# Mutating a nanobody against a bacterial SWIM-type domain-containing protein

The target was a bacterial SWIM-type domain-containing protein: MARITLFAQSDAEEPFEVVFTREDGKLTIRCNCPEGISDRICEHKTRLASNDYLMLANPGEMRELMEAHLWVIQSPVSDLLLRLFDLQRDDKQDDRLREKIEHEIALAMKEGSLIDSP

The starting nanobody, numbered sequentially along its chain like the target, was: QVQLVESGGGSVQAGGSLRLSCAASGSISFGNNAAWFRQAPGKGREGVAVIHLEGYYADAVKGRFTISQDNAKNTLYLQMNSLKPEDTAMYYCAAARMLRLGAPIGSPSVYDYWGQGTQVTVSS

The predicted pose of the binder on its target:
Amino acid sequence: MARITLFAQSDAEEPFEVVFTREDGKLTIRCNCPEGISDRICEHKTRLASNDYLMLANPGEMRELMEAHLWVIQSPVSDLLLRLFDLQRDDKQDDRLREKIEHEIALAMKEGSLIDSP
Amino acid sequence: QVQLVESGGGSVQAGGSLRLSCAASGSISFGNNAAWFRQAPGKGREGVAVIHLEGYYADAVKGRFTISQDNAKNTLYLQMNSLKPEDTAMYYCAAARMLRLGAPIGSPSVYDYWGQGTQVTVSS
């Protein structure tokens, strides 16, 4: 089992904790923000998974962020994130499709998604 | 709203150097998915240098150009040395929120965000 813990920017008193876990070839991602505790998608998980260093609360975690991102792009979670980002870029008005993709991402992050072997 | 703004272009004689900068505004970071493209008059937009895992440089600029990134300033750079007249082009900075493994990183089609461009003119 490998584990990476990153701290995400927060309007709260303390940063949110985002945990990437790699076990038995599966990647899970959890956040302790209100959305993450409810096993929903949140900006902390999605932005850190996409190597967005502006979301890091601790800039000294850049190397860890890159490693977590490498796990993500080797997993099917990356395809789902790319689909979500496409909808956001195109200013989509299809709330049903967006909510469906967000649910699929949340499920994959909670239950785990296989990481491709190099 | 995300904006990329290039600067540092200009006119220079062959053999000279220029350093291009690209500042990102809004909520986008360059991450590991940033590139410089160029377009000469009457030609298509071509990849020049890419930061992505292994990255790459176009054959025509290898050893002369260096791409780099300053995460603290959210800024991308292109150091251009030993400039030649054939380097004359409009230079564009580009970024993607995310690229999958095996993406065609030299293709403009995989990048989500683009700057307006900065002109580089190299005279004999």

Every structure and binding outcome here is a computed prediction, and none was checked by experiment.

## 1. S29V/R97I

S29V/R97I appeared to impair predicted binding severely. In the starting design, our first parent, Ser29 in CDR1 hydrogen-bonded to the target's Asp52 and lay against Tyr53 and Leu54. Arg97 in CDR3 rested on the target's Phe85 and hydrogen-bonded to Gln88. Neither valine nor isoleucine can make side-chain hydrogen bonds, and the mutant could not be placed reliably on the target. Either mutation might have been responsible, and we kept the parent.

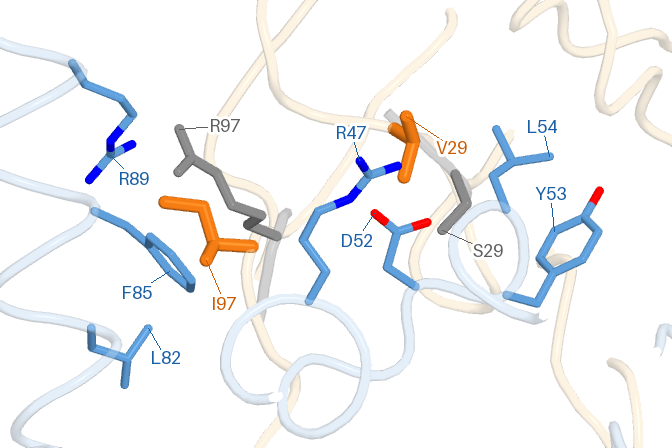
S29V/R97I, with old side chains in gray, new ones in orange and target residues, including Asp52, Tyr53, Leu54 and Phe85, in blue. In every panel, a dashed line is a polar contact in that particular model; only those that persist from model to model count as bonds in the text.

## 2. N32G/L53F/M98L/S107D

Introducing N32G/L53F/M98L/S107D raised the predicted affinity. In CDR2, Leu53 had touched the target's Leu70, and the larger phenylalanine reached Met66 as well. In CDR3, Leu98 gave up the methionine's contact with the target's His69 but kept Ser50, Ser78, Leu81, Leu82 and Phe85, a largely hydrophobic patch well suited to leucine. Residue 107 made no lasting contact in either form.

In CDR1, Gly32 lost the asparagine's packing on the target's Met66, while neighbouring Gly31 gained a backbone hydrogen bond to the target's Asn51, perhaps because the loop could bend more freely. The binder's Leu99 also settled against His69 and Ile73. We could not credit any one mutation, and all four went into the new parent.

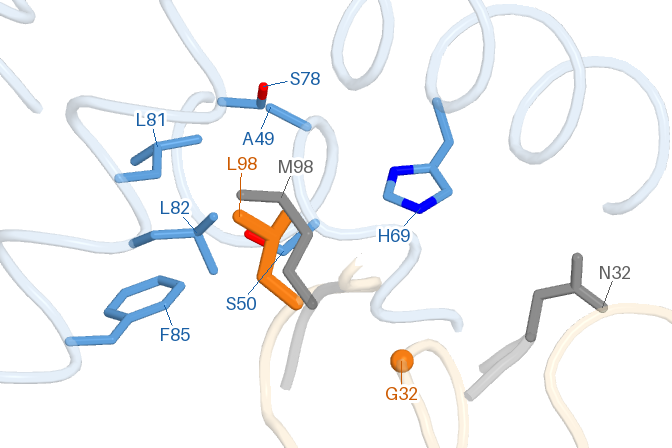
M98L and N32G, shown with the target's Ser50, His69, Ser78, Leu81, Leu82 and Phe85.

## 3. S27P/G32L/R97P/Y111L

In the modelling, S27P/G32L/R97P/Y111L compromised binding badly, leaving no trustworthy pose. The binder's Ser27, Gly32 and Tyr111 had only grazed the target, but Arg97 had packed on the target's Phe85 and hydrogen-bonded to both its backbone and Gln88. Proline cannot stand in for that long polar side chain, and the prolines and the loss of glycine may also have distorted the loops. The parent stayed.

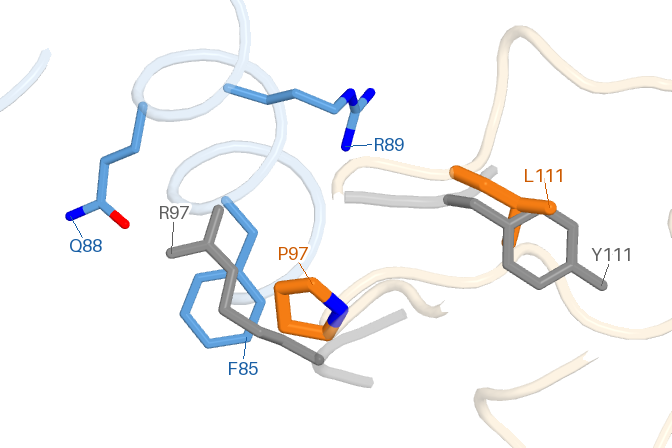
R97P and Y111L near the target's Phe85, Gln88 and Arg89, with the mutant laid onto the parent's pose.

## 4. G32N/F53L/R97H/L98M

G32N/F53L/R97H/L98M appeared to weaken computed binding. Three of these mutations restored starting residues, while the fourth shortened the binder's Arg97. His97 still lay on the target's Phe85 but made none of arginine's hydrogen bonds. The bond from the binder's Gly31 to Asn51 disappeared too, as did Leu99's packing.

Leu53 and Met98 actually touched more of the target than the residues they replaced, and the binder's Arg100 gained a salt bridge to Asp79. Those gains apparently did not cover the losses, so we kept the parent.

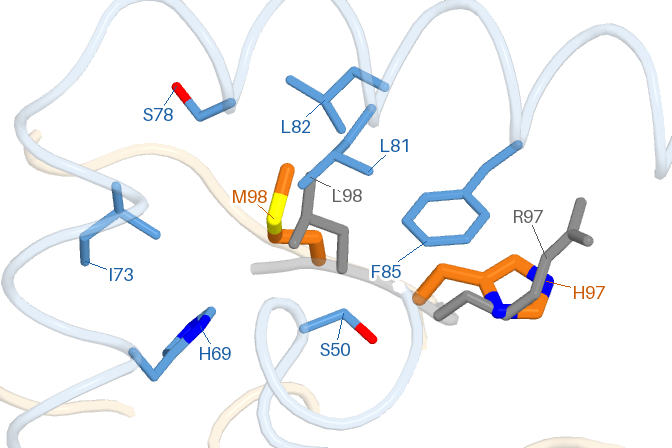
L98M and R97H, shown with the target's His69, Ile73, Leu81, Leu82 and Phe85.

## 5. Y111D

Introducing Y111D sharply lowered the predicted affinity, and no dependable pose emerged. Tyr111, in CDR3, had only brushed the target's Arg89, so its contacts did not explain an effect this large. The ring may have helped support the loop, which would also fit mutant 3, where leucine replaced it. The mutation was dropped.

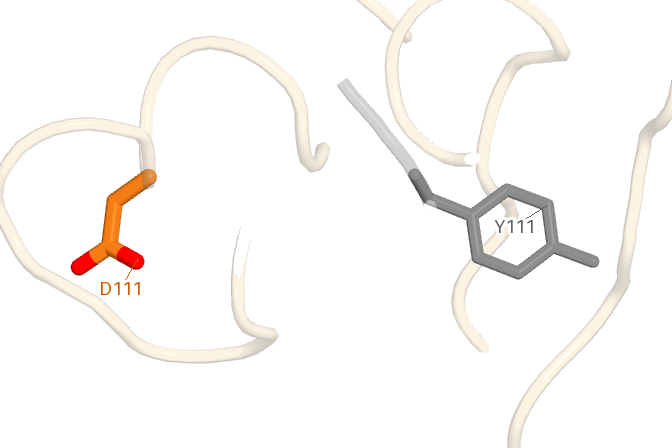
Y111D, with the mutant laid onto the parent's pose and no target residue close enough to draw.

## 6. G106Y

According to the predictions, G106Y boosted binding. Yet this CDR3 position had no steady contact with the target as glycine or as tyrosine. Elsewhere, the binder's Phe53 gained packing on the target's His69, while Leu98 lost Ser50 and Leu99 loosened from His69 and Ile73. These shifts offered no clear explanation, though replacing a flexible glycine may have steadied the loop. This mutant became the parent.

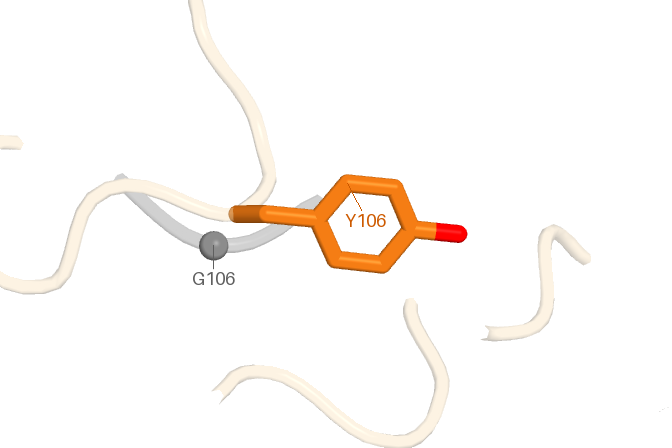
G106Y, with the old binder laid onto the new pose and no target residue within drawing distance.

## 7. N33A/H52F

N33A/H52F appeared to improve modelled binding. Neither Asn33 in CDR1 nor His52 in CDR2 had engaged the target consistently, and Ala33 did not either. Phe52 just reached the target's Ile73, offering a nonpolar ring to a nonpolar side chain, and the framework's Asn74 gained packing on the target's Leu54. The new contacts were modest, so better seating of the loops may have contributed. We carried both mutations forward.

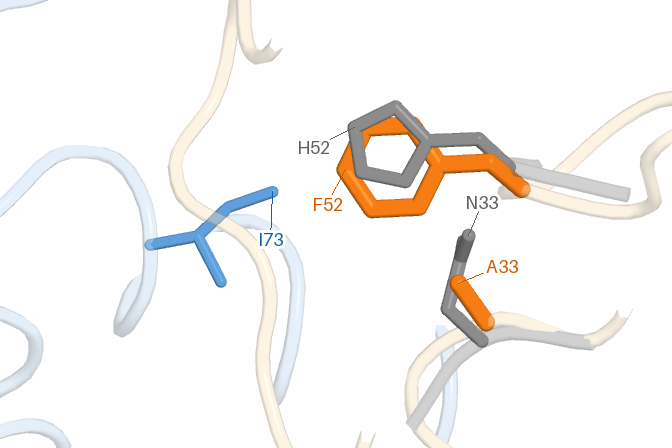
H52F and N33A, shown with the target's Ile73.

## 8. R97I/L99Y

Introducing R97I/L99Y reduced the expected affinity. The binder's Ile97 kept the packing on the target's Phe85 but lost the hydrogen bond to Gln88, while Tyr99 only skimmed Ile73, just as leucine had. The binder's Asn74 and Leu101 also lost their contacts with Leu54 and Gln74, respectively. As with histidine earlier, covering Phe85 seemed to be only part of arginine's job, although position 97 was not changed alone. The parent stood.

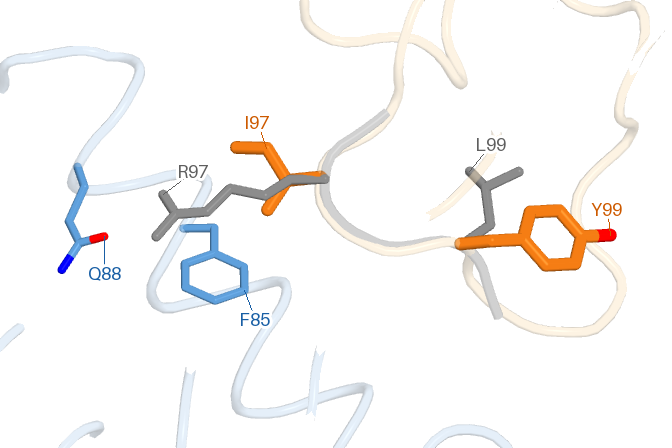
R97I and L99Y, shown with the target's Phe85 and Gln88.

## 9. F30A/R100S

In the calculations, F30A/R100S compromised binding heavily, and the complex had no convincing pose. Phe30 in CDR1 had made a backbone hydrogen bond to the target's Tyr53. Arg100 in CDR3 had packed on the target's Leu82 and formed a salt bridge with Asp79, which short, uncharged serine could not reproduce. Both loops were altered at once, so we could not divide the blame, and neither mutation was kept.

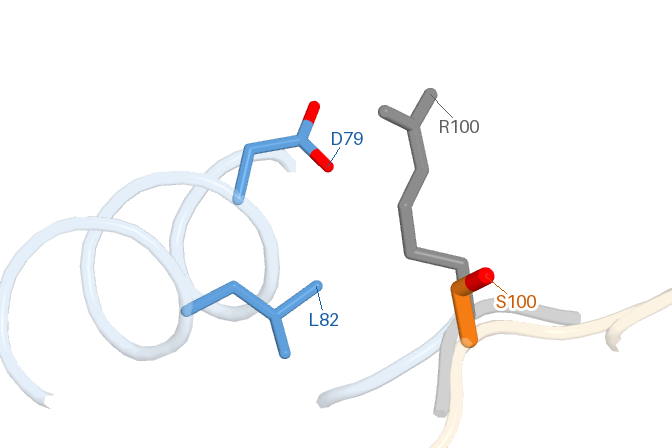
R100S, shown with the target's Asp79 and Leu82.

## 10. L98F

L98F appeared to have little effect on predicted binding. The binder's Phe98 kept leucine's contacts with the target's Ser78, Leu81, Leu82 and Phe85, and extended to Ser50, His69 and Val72. Meanwhile, the binder's Asn74 and Leu101 again slipped off Leu54 and Gln74. The patch seemed to accept a larger hydrophobic side chain without rewarding it, and leucine stayed.

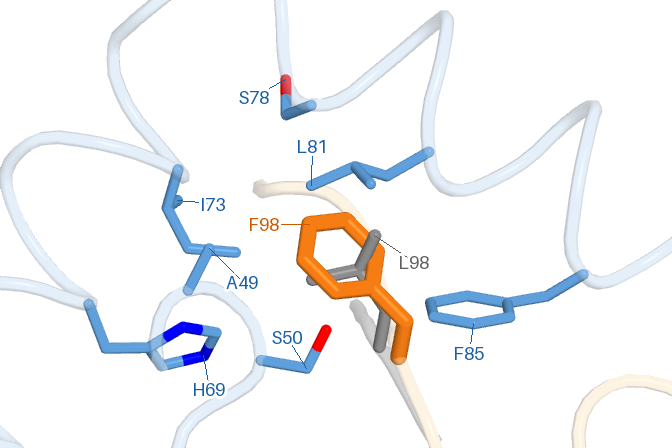
L98F among the target's Ser50, His69, Ser78, Leu81 and Phe85.

## 11. F30Y/G31S/L101W/D112Y

Introducing F30Y/G31S/L101W/D112Y lowered the modelled affinity considerably. In CDR1, Tyr30 and Ser31 preserved the backbone bonds to the target's Tyr53 and Asn51, and the serine added a bond to the backbone of Ser50. In CDR3, Trp101 kept leucine's packing on the target's Ile73 and Gln74, reached Leu70 and made a backbone bond with Ile73.

Against that, Tyr112 still touched the target's Arg89 but could not form aspartate's salt bridge, and the binder's Arg100 and Asn74 lost packing. The missing charge pair was one plausible cause, and strain in CDR1 was another. We kept the parent.

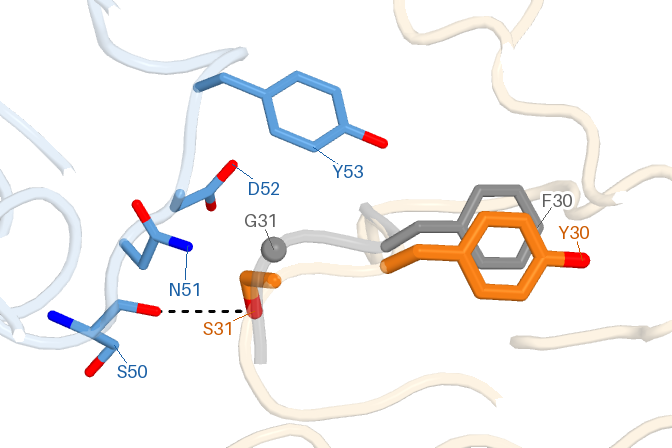
G31S and F30Y beside the target's Ser50, Asn51, Asp52 and Tyr53.

## 12. F30M/G31S

By prediction, F30M/G31S compromised binding substantially. The binder's Ser31 again bonded to the target's Ser50 and Asn51, but Met30 lost the backbone bond to Tyr53 and hardly touched it. The binder's Arg100 and Asn74 lost the same packing as before. Both mutants carrying Ser31 had now fared poorly, hinting that this turn preferred glycine, although both also changed Phe30. Neither mutation was retained.

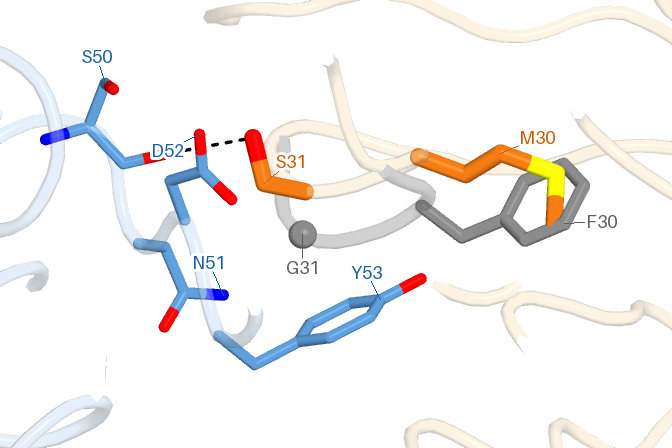
G31S and F30M beside the target's Ser50, Asn51, Asp52 and Tyr53.

## 13. F53V/D112E

F53V/D112E appeared to strengthen predicted binding. The binder's Phe53 had covered the target's His69, Leu70 and Ile73, whereas valine packed on Leu70 alone, so broad coverage there seemed unnecessary. Glu112 kept the salt bridge to the target's Arg89 and, unlike aspartate, did not sit close to the negatively charged Asp86. Its extra length may have eased that repulsion. The binder's Arg97 also regained its bond to the backbone of Phe85. The pair went forward together as the new parent.

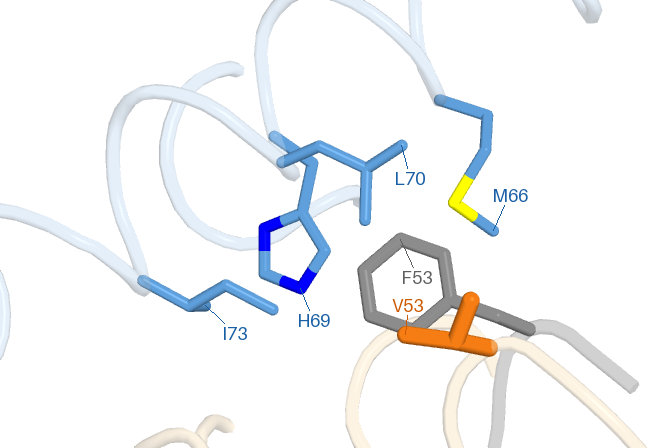
F53V, shown with the target's Met66, His69, Leu70 and Ile73.

## 14. F30P

Introducing F30P cut the computed affinity steeply. The binder's Pro30 lost the backbone hydrogen bond to the target's Tyr53 and made only a glancing contact. Proline restricts the backbone and lacks an amide hydrogen, but methionine had lost the same bond while tyrosine had kept it. An aromatic side chain may therefore have held this stretch of CDR1 in position. Phe30 stayed.

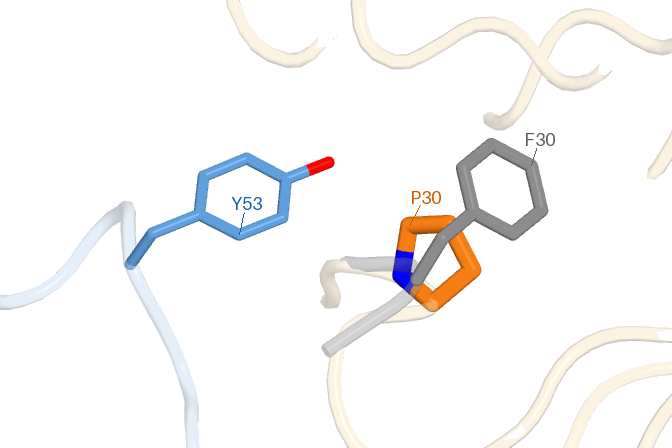
F30P next to the target's Tyr53.

## 15. S29E/F30Q

In the models, S29E/F30Q compromised binding to a large degree. The binder's Ser29 had hydrogen-bonded to the target's Asp52, and glutamate instead put one negative charge beside another. Gln30 lost the bond to Tyr53, and the binder's Gly31 and Arg97 lost theirs to Asn51 and Gln88. New backbone bonds from the binder's Asn71 and Leu101 suggested a shifted fit that did not compensate. We stayed with the parent.

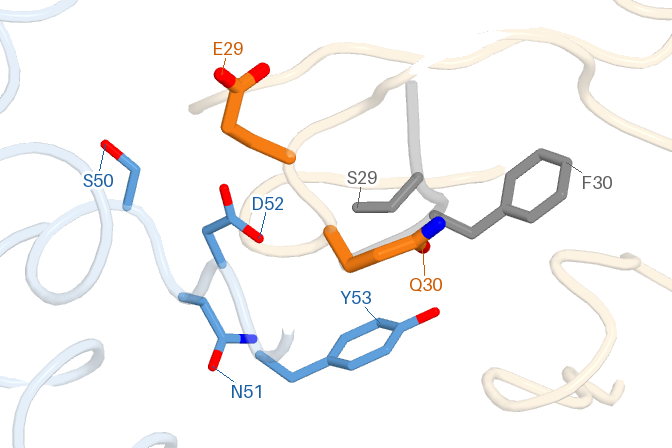
S29E and F30Q near the target's Ser50, Asn51, Asp52 and Tyr53, with the old binder laid onto the new pose.

## 16. S27Y/V53I

S27Y/V53I appeared to leave expected binding about where it was. The binder's Tyr27, like serine, only brushed the target's Leu54. Ile53 kept valine's packing on the target's Leu70 and added Ile73. Extra bulk seemed to be tolerated at both positions but brought no clear benefit, so the parent was unchanged.

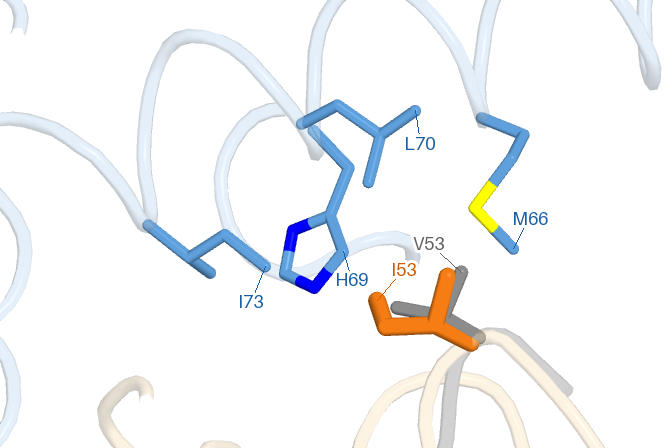
V53I, shown with the target's Met66, His69, Leu70 and Ile73.

## 17. F52I

Introducing F52I lowered the predicted affinity. In the parent, Phe52 packed on the target's Ile73, whereas isoleucine made no lasting contact, and the binder's Val53 picked up Met66 without making up the difference. Since histidine had not held that contact either, the position seemed to need both reach and a nonpolar surface. We kept phenylalanine.

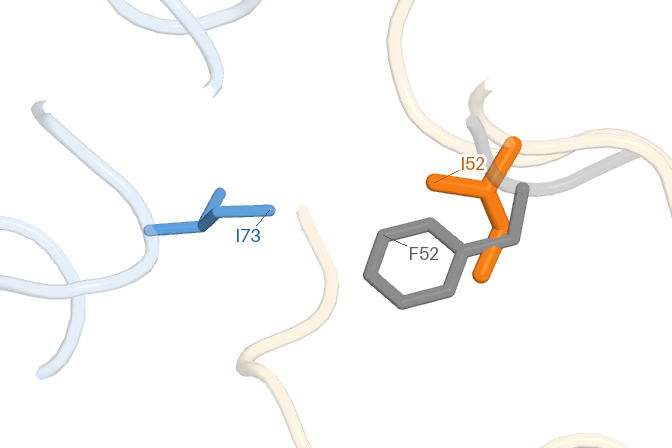
F52I, shown with the target's Ile73.

## What the target wanted from a binder

The best design was mutant 13, which carried N32G/N33A/H52F/L53V/M98L/G106Y/S107D/D112E relative to the start. It had a confidently modelled interface and far better predicted binding than the starting nanobody.

Its sequence was: QVQLVESGGGSVQAGGSLRLSCAASGSISFGGAAAWFRQAPGKGREGVAVIFVEGYYADAVKGRFTISQDNAKNTLYLQMNSLKPEDTAMYYCAAARLLRLGAPIYDPSVYEYWGQGTQVTVSS

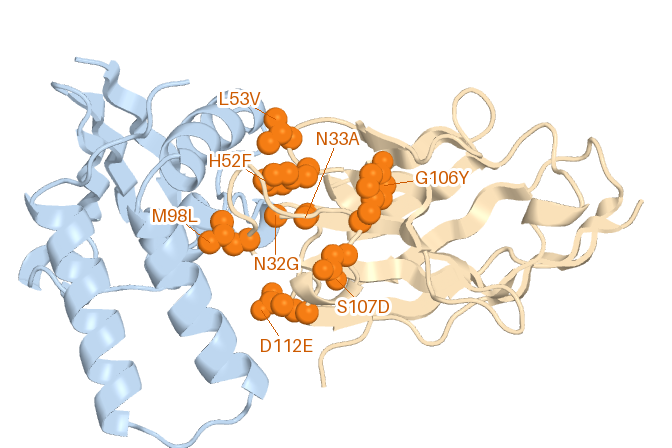
The whole final complex, with the target in pale blue, the binder in pale orange and side chains that differ from the start as orange spheres.

Along the target's Asn51 to Leu54 loop region, the predictions favored precise hydrogen bonding. The binder's Ser29 met Asp52 with a small hydroxyl, Phe30 and Gly31 bonded through their backbones to Tyr53 and Asn51, and the framework's Asn71 and Asn74 lay alongside. Every mutant that changed position 29, 30 or 31 scored far worse, though only F30P was tested alone.

On the target's helices, the predictions favored hydrophobic side chains of suitable size: the binder's Phe52 and Leu101 on Ile73, Val53 on Leu70, and Leu98 against Leu81, Leu82 and Phe85. Around them, they favored long, charged partners, with Arg97 reaching Phe85 and Gln88, Arg100 pairing with Asp79, and Glu112 pairing with Arg89. Tyrosines at binder positions 106 and 111 were also preferred, despite little or no direct contact.

The predictions argued against proline at binder position 30, an acid facing the target's Asp52, loss of the CDR3 charges, and bulk added merely to touch more of the target.